Scientist: This site on TusB, from Escherichia coli O157:H7, mixes exposed hydrophobic side chains with both basic and acidic ones. An antibody Fv has to cover the greasy parts without burying a charge that has no partner.

The target is: MLHTLHRSPWLTDFAALLRLLSEGDELLLLQDGVTAAVDGNRYLESLRNAPIKVYALNEDLIARGLTGQISNDIIPIDYTDFVRLTVKHSGQMAW

The starting Fv is: VH: QITLKESGPTLVKPTQTLTLTCTFSGFSLSTDGIEVSWIRQPPGKALEWLASILLNDPKDNNPSLKSRLTVTKDTSKNQVVLTMTNMDPVDTATYYCARTDYRDLKGGYFDVWGQGTLVTVSS VL: DIQMTQSPSSLSTSVGDRVTITCRASQGIYDNLAWYQQKPGKAPKLLIYAASNLQSGVASRFSGSGSGTDFTFTISSLQPEDVATYFCQQGLYSPWTFGQGTKLEIK

Modelled complex:
Amino acid sequence: MLHTLHRSPWLTDFAALLRLLSEGDELLLLQDGVTAAVDGNRYLESLRNAPIKVYALNEDLIARGLTGQISNDIIPIDYTDFVRLTVKHSGQMAW
Amino acid sequence: QITLKESGPTLVKPTQTLTLTCTFSGFSLSTDGIEVSWIRQPPGKALEWLASILLNDPKDNNPSLKSRLTVTKDTSKNQVVLTMTNMDPVDTATYYCARTDYRDLKGGYFDVWGQGTLVTVSS
Amino acid sequence: DIQMTQSPSSLSTSVGDRVTITCRASQGIYDNLAWYQQKPGKAPKLLIYAASNLQSGVASRFSGSGSGTDFTFTISSLQPEDVATYFCQQGLYSPWTFGQGTKLEIK
Repeated sequence: MLHTLHRSPWLTDFAALLRLLSEGDELLLLQDGVTAAVDGNRYLESLRNAPIKVYALNEDLIARGLTGQISNDIIPIDYTDFVRLTVKHSGQMAW
Repeated sequence: QITLKESGPTLVKPTQTLTLTCTFSGFSLSTDGIEVSWIRQPPGKALEWLASILLNDPKDNNPSLKSRLTVTKDTSKNQVVLTMTNMDPVDTATYYCARTDYRDLKGGYFDVWGQGTLVTVSS
Repeated sequence: DIQMTQSPSSLSTSVGDRVTITCRASQGIYDNLAWYQQKPGKAPKLLIYAASNLQSGVASRFSGSGSGTDFTFTISSLQPEDVATYFCQQGLYSPWTFGQGTKLEIK
């Protein structure tokens, strides 16, 4: 399952997101959701303990001036890699 | 049986445009998760990924060569075409096309390769 | 871009010996590493993907291990047909990048 986070974790049922993550799932941070990637964010510690890879769309990081503040645990990707993630997984869930 | 084969000129003069065709069988670019890439290897040197194309786009180019590379496809002919402009002697290499199956291998790995074609750039 | 560095650049050993080749990524790539074999005049052949998964049809004497930045490729008992150059490649995100290769020869 590919999970996509479109809003800030403060505006999303992040606890529900974490409960639905299973091994083999991946999380992509988009739009305002990329704010969850900022180093020192409390939501980031919960993601580090999850059994999944976490990606952030680089275009959305640039647009928000966040590229220098991102945790080393987050994988910055471009739109082409985003498409690769969507074909890698049979289903998606938006948050 | 999955096969890929590169075709095109083996000798190109400096500044000319190289056009290579990858003809494949045993799979379709209309299948989700299939990507065809162009990869080159200068004699005695490391492999360098050049460009790729997925079903329904997008195209992807190595940033170091982005302005020189165009990749297109003809799904009905099972072909992917690489165009590389302004060839230089340093571009002399064996050029391969290769397949990735993201659904099977879950990553950017090249599971089937063409035999390769040597392109020499010389005046 | 993720740089891949292999060691050693060449290796000469005897049939039946254990062979070990290492690969280091310039940043963490989790388990997203492949190993390829390339014989002279031939295309690369995928041996191992996702650091440790043996590709279908590949002999069991080949193995891989590691995660993060440090990876190891092993041939448990070298055979004459294993004379080749071996490459690692990161499969995490584009541009896909390769190690410079390790040339394996028999004494």

Colleague: The structures and binding effects are all computed, not measured, and may be mistaken. Numbering is sequential along each chain, with no antibody scheme. HC and LC mark the binder's heavy and light chains, and unlabelled residues belong to TusB.

Scientist: What does LC Trp96 to Tyr do in CDR-L3?

Colleague: Predicted binding is about the same, so the start stays. Either ring lies against Arg84, suggesting that a smaller aromatic can serve. Nearby LC residues add contacts with Tyr55, Ile77 and Asp81, to no clear benefit.

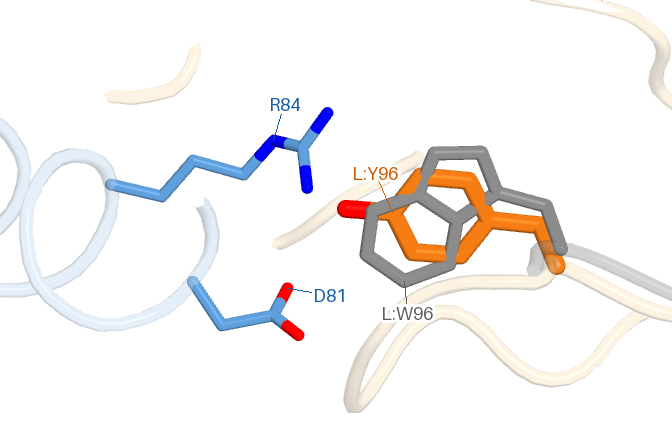
LC Trp96 to Tyr beside Asp81 and Arg84, with the old side chain gray, the new one orange and target residues blue. Only one of the repeated predictions is pictured each time, with dashes for its possible hydrogen bonds; the text counts only contacts that most of the models share.

Scientist: And HC Glu35 to Gln with HC Ser52 to Asp?

Colleague: That pair ranks lower. HC Glu35 in CDR-H1 forms a salt bridge with Arg84, and HC Ser52 in CDR-H2 hydrogen-bonds to it. The variant's pose is uncertain, but moving the negative charge may spoil that arrangement.

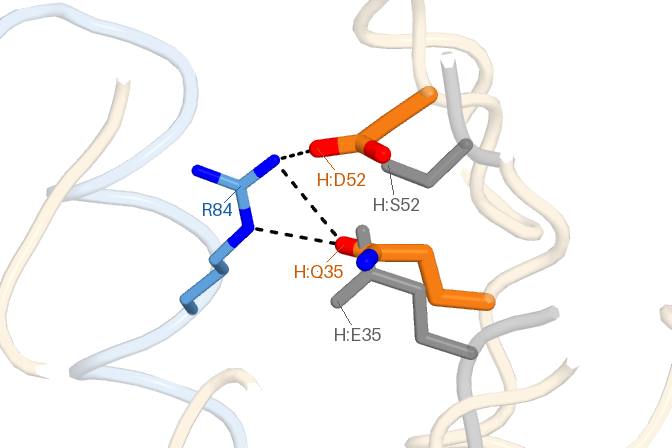
HC Glu35 to Gln and HC Ser52 to Asp, with Arg84.

Scientist: What about HC Pro58 to Val with HC Asp60 to Thr, both in CDR-H2?

Colleague: Computed binding hardly moves. Valine touches Val83 as proline does, while threonine replaces a salt bridge to Arg84 with a hydrogen bond and removes a negative charge near Asp78. Those effects may cancel.

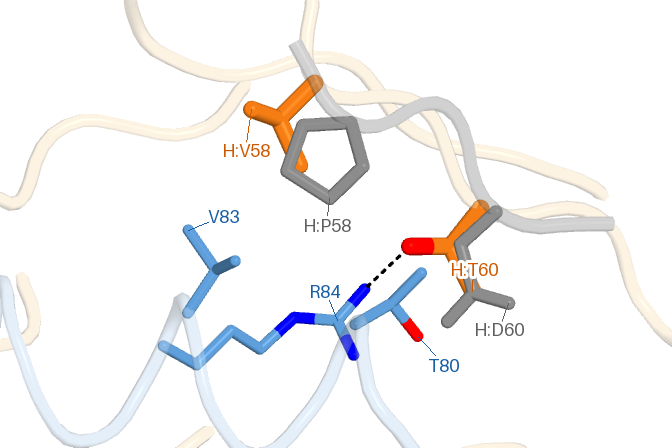
HC Asp60 to Thr and HC Pro58 to Val, with Thr80, Val83 and Arg84.

Scientist: In CDR-L1, how does LC Tyr30 to Gln fare?

Colleague: It ranks slightly lower. The tyrosine rests on Lys53 and Ile75 and hydrogen-bonds to the Asp73 backbone. Glutamine probably covers that surface less well, though it cannot be placed reliably.

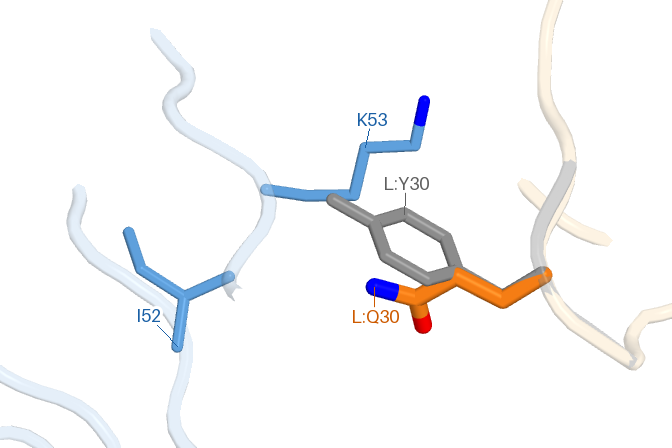
LC Tyr30 to Gln with Ile52 and Lys53, the old binder overlaid on the new pose.

Scientist: And LC Ser94 to Tyr?

Colleague: Predicted binding is much weaker. This CDR-L3 serine hydrogen-bonds to Arg84 and, through its backbone, to Asp81. A bulky ring may not fit there, although no dependable pose confirms it.

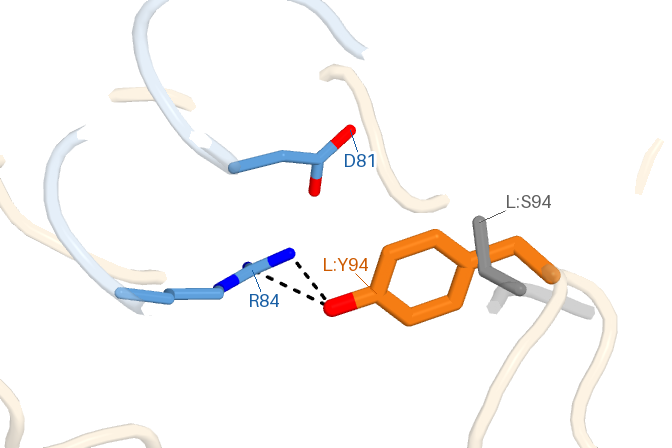
LC Ser94 to Tyr with Asp81 and Arg84, the old binder overlaid on the new pose.

Scientist: What happens with HC Asp60 to Gln alone?

Colleague: It is expected to reduce affinity. The aspartate's salt bridge to Arg84 goes, and the longer glutamine may fit poorly beside Thr80. The new geometry is unresolved.

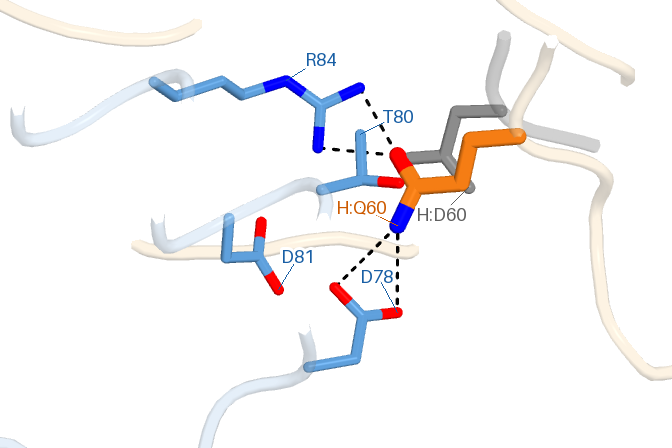
HC Asp60 to Gln, with Asp78, Thr80, Asp81 and Arg84.

Scientist: How about LC Asp31 to Pro with LC Trp96 to Gln?

Colleague: Computed binding goes down sharply, with no trustworthy pose. This step removes both the acid paired with Lys53 and the ring against Arg84. Either loss could matter, as could proline's constraint on the loop.

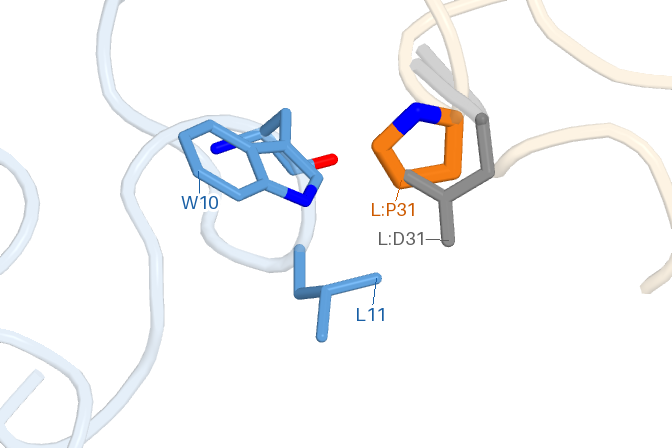
LC Asp31 to Pro with Trp10 and Leu11, the old binder overlaid on the new pose.

Scientist: And LC Tyr93 to Arg, in CDR-L3?

Colleague: It ranks higher and becomes the best design so far. Tyrosine leans on Ile75, whereas arginine lies along Ile77 and hydrogen-bonds to the Pro76 backbone. A long donor reaching a backbone carbonyl may explain the gain, even though HC Ser52 and LC Ser94 lose their hydrogen bonds to Arg84.

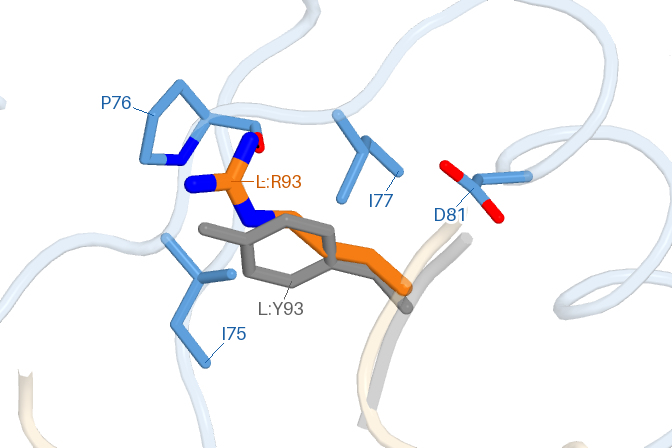
LC Tyr93 to Arg, with Ile75, Pro76, Ile77 and Asp81.

Scientist: On that background, what do HC Asp60 to Ser and LC Tyr30 to Glu do?

Colleague: Predicted binding is weaker. Serine still touches Thr80 but gives up the Arg84 salt bridge. Glutamate pairs with Lys53, yet LC Asp31 loses that pairing, and the tyrosine's contacts with Ile75 and Asp73 disappear. The new bridge seems merely to replace an old one.

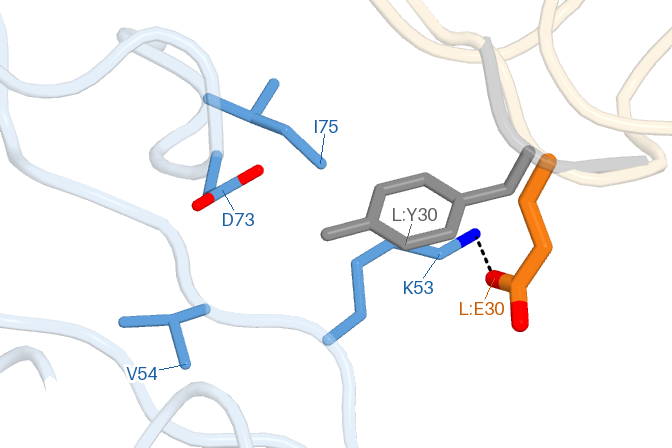
LC Tyr30 to Glu, with Lys53, Val54, Asp73 and Ile75.

Scientist: What about HC Arg103 to Tyr and HC Lys106 to Trp in CDR-H3, plus LC Trp96 to Ile?

Colleague: Together they rank far lower. HC Arg103 only grazes Val87, but HC Lys106 lies against Lys88 and bonds to its backbone, and LC Trp96 covers Arg84. The new pose is unreliable, and the effects cannot be separated.

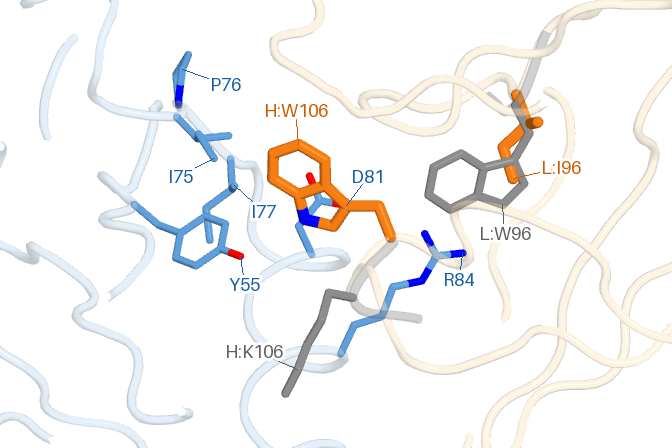
HC Lys106 to Trp and LC Trp96 to Ile with Tyr55, Ile75, Pro76, Ile77, Asp81 and Arg84, the old binder overlaid on the new pose.

Scientist: And HC Pro58 to Val by itself?

Colleague: The ranking is essentially unchanged, so it is not kept. Here proline just brushes Val83 and valine just brushes Thr80, so little seems at stake.

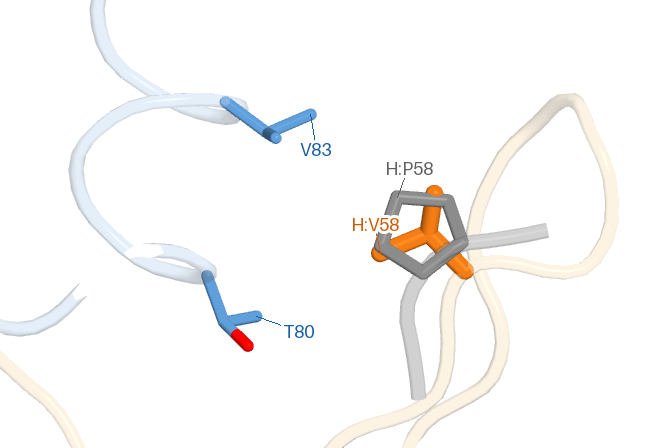
HC Pro58 to Val, with Thr80 and Val83.

Scientist: How do HC Glu35 to Tyr, HC Leu54 to Ile and HC Lys106 to Gln fare?

Colleague: They are expected to reduce affinity greatly. The original residues pair with Arg84, touch Thr80 and hold Lys88, respectively. Losing the salt bridge is a plausible cause, but it is not isolated, and the variant has no settled pose.

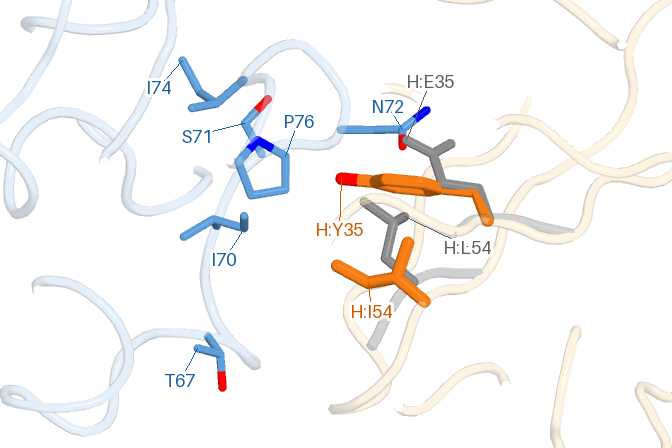
HC Glu35 to Tyr and HC Leu54 to Ile with Thr67, Ile70, Ser71, Asn72, Ile74 and Pro76, the old binder overlaid on the new pose.

Scientist: What about HC Pro58 to Val, HC Asp60 to Thr and LC Leu92 to Ile?

Colleague: Predicted binding is much stronger, and all three join the best design so far. HC Val58 only skims Thr80. HC Thr60 keeps the Thr80 contact and gives up the Arg84 salt bridge, but removes a charge close to Asp78 and Asp81. LC Ile92 in CDR-L3 covers Tyr55 and Ile75 as leucine does, and LC Ser94 regains its bond to Arg84.

Less repulsion may help, but the same HC pair makes no clear difference in the starting design. LC Ile92 or the LC Arg93 background may therefore matter, and the contacts don't explain the size of the gain.

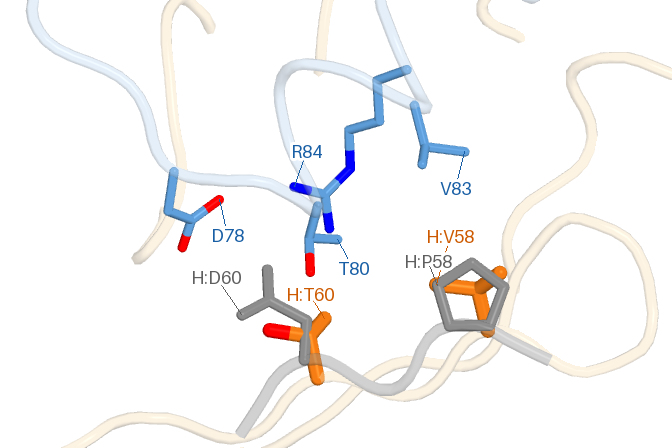
HC Asp60 to Thr and HC Pro58 to Val, with Asp78, Thr80, Val83 and Arg84.

Scientist: And HC Ser52 to Trp, HC Val58 to Gln and LC Ile29 to Val?

Colleague: Computed binding goes down. Tryptophan meets Thr80 and Arg84, glutamine reaches Tyr79, and LC Val29 loses a faint touch on Ile75. HC Tyr102 also loses its hydrogen bond to Arg84, so the added bulk may disturb that residue's partners.

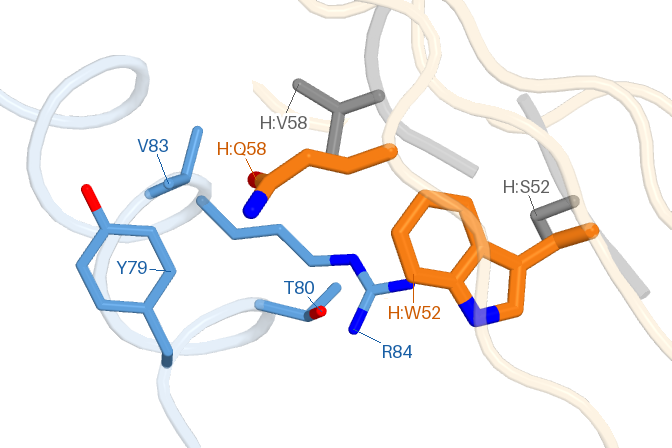
HC Val58 to Gln and HC Ser52 to Trp, with Tyr79, Thr80, Val83 and Arg84.

Scientist: What do HC Asp32 to Ile and LC Asn32 to Asp do, in each chain's first CDR?

Colleague: They are expected to enhance affinity, and both carry forward. HC Asp32 has no steady contact, whereas isoleucine sits against the hydrophobic Val87. LC Asp32 turns a hydrogen bond with Lys53 into a salt bridge. Both matches make chemical sense, and either could supply the gain.

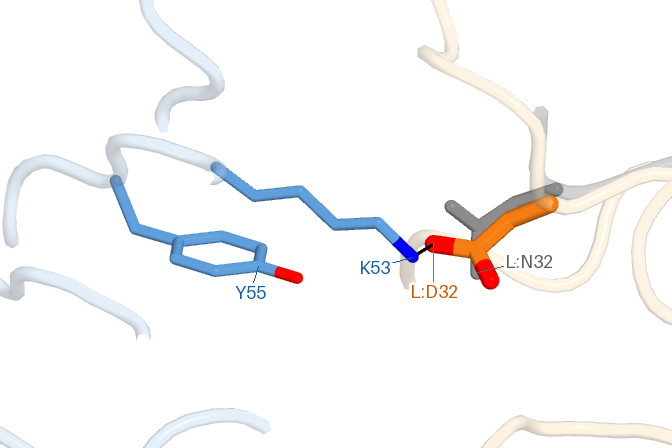
LC Asn32 to Asp, with Lys53 and Tyr55.

Scientist: How about HC Thr60 to Glu with LC Tyr30 to Glu?

Colleague: That step ranks far lower. HC Glu60 bridges to Arg84 but loses threonine's hydrogen bonds and brings a charge near Asp81, while HC Ser52 and HC Tyr102 stop bonding to Arg84. LC Glu30 touches only Lys53, giving up Ile75 and the bonds to the Val54 and Asp73 backbones. The salt bridge apparently cannot repay those losses.

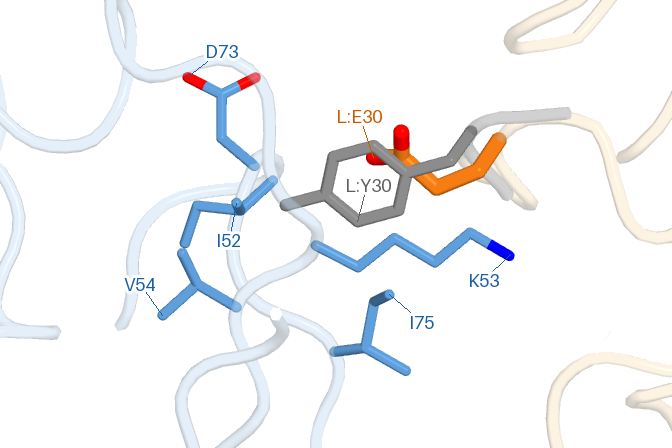
LC Tyr30 to Glu, with Ile52, Lys53, Val54, Asp73 and Ile75.

Scientist: And LC Tyr30 to Asn?

Colleague: Predicted binding is weaker. Asparagine keeps Lys53 but loses Ile75 and the backbone bonds, probably because it is too short to span them.

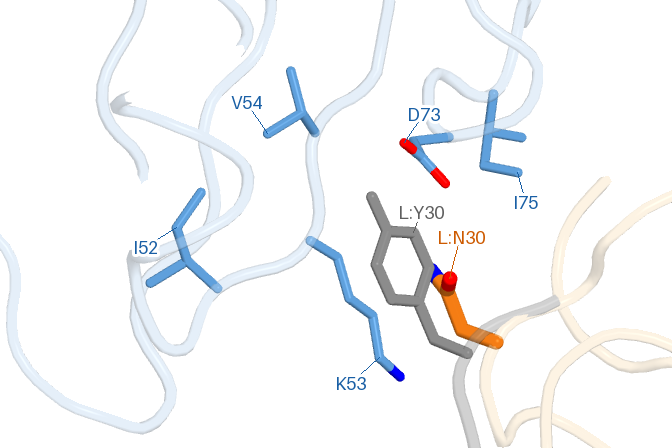
LC Tyr30 to Asn, with Ile52, Lys53, Val54, Asp73 and Ile75.

Scientist: What does LC Ser94 to Asn do?

Colleague: Computed binding stays about level, and serine is retained. Asparagine keeps the backbone bond to Asp81 and turns its side chain to Asp78, while HC Ser52 and HC Thr60 lose bonds to Arg84. A small polar residue seems tolerated here.

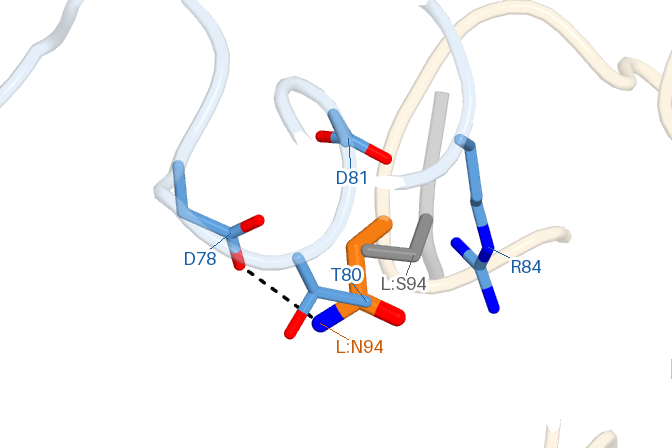
LC Ser94 to Asn, with Asp78, Thr80, Asp81 and Arg84.

Scientist: And LC Tyr30 to Phe?

Colleague: It ranks slightly lower. The ring still covers Lys53 and Ile75, but the bonds to the Val54 and Asp73 backbones vanish, suggesting a modest contribution from the hydroxyl.

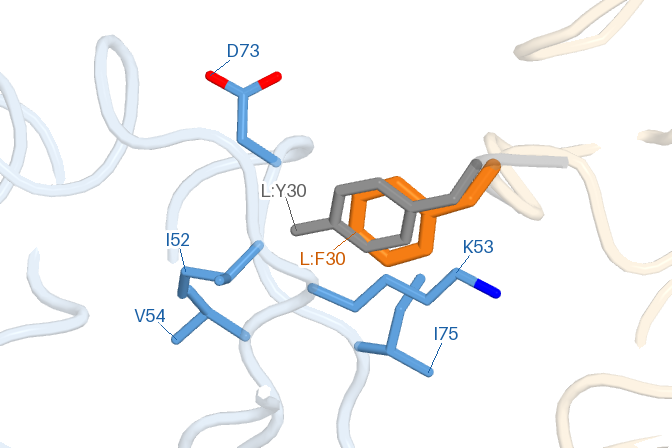
LC Tyr30 to Phe, with Ile52, Lys53, Val54, Asp73 and Ile75.

Scientist: Which design is best overall?

Colleague: The one carrying HC Ile32, HC Val58, HC Thr60, LC Asp32, LC Ile92 and LC Arg93. It ranks far above the start, and its interface is modelled with confidence.

Its sequence is: VH: QITLKESGPTLVKPTQTLTLTCTFSGFSLSTIGIEVSWIRQPPGKALEWLASILLNDVKTNNPSLKSRLTVTKDTSKNQVVLTMTNMDPVDTATYYCARTDYRDLKGGYFDVWGQGTLVTVSS VL: DIQMTQSPSSLSTSVGDRVTITCRASQGIYDDLAWYQQKPGKAPKLLIYAASNLQSGVASRFSGSGSGTDFTFTISSLQPEDVATYFCQQGIRSPWTFGQGTKLEIK

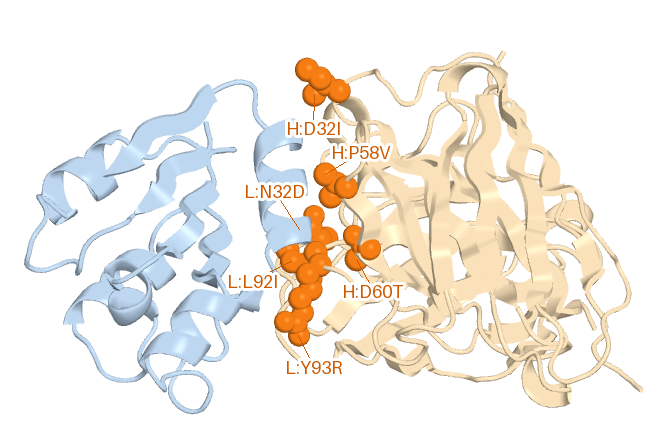
The whole final complex, with TusB pale blue, the binder pale orange and side chains that differ from the start as orange spheres.

Scientist: So what does this target want from a binder?

Colleague: The predictions favor surrounding Arg84 with an acid at HC 35, small hydroxyl side chains at HC 52 and HC 60, and aromatics at HC 102 and LC 96. Along that helix, HC Val58 and HC Ile32 offer nonpolar surfaces to Val83 and Val87, and HC Lys106 holds Lys88. Several of these preferences rest on contacts or combined substitutions alone.

Across the strands, they favor tyrosine at LC 30, acids at LC 31 and LC 32 for Lys53, a branched hydrophobe at LC 92 over Tyr55 and Ile75, and arginine at LC 93 for the Pro76 backbone. LC 94 does best small and polar. They argue against a bulky ring there, against glutamine or glutamate at HC 60, and against trading away the ring of LC Tyr30 for an amide or another charge.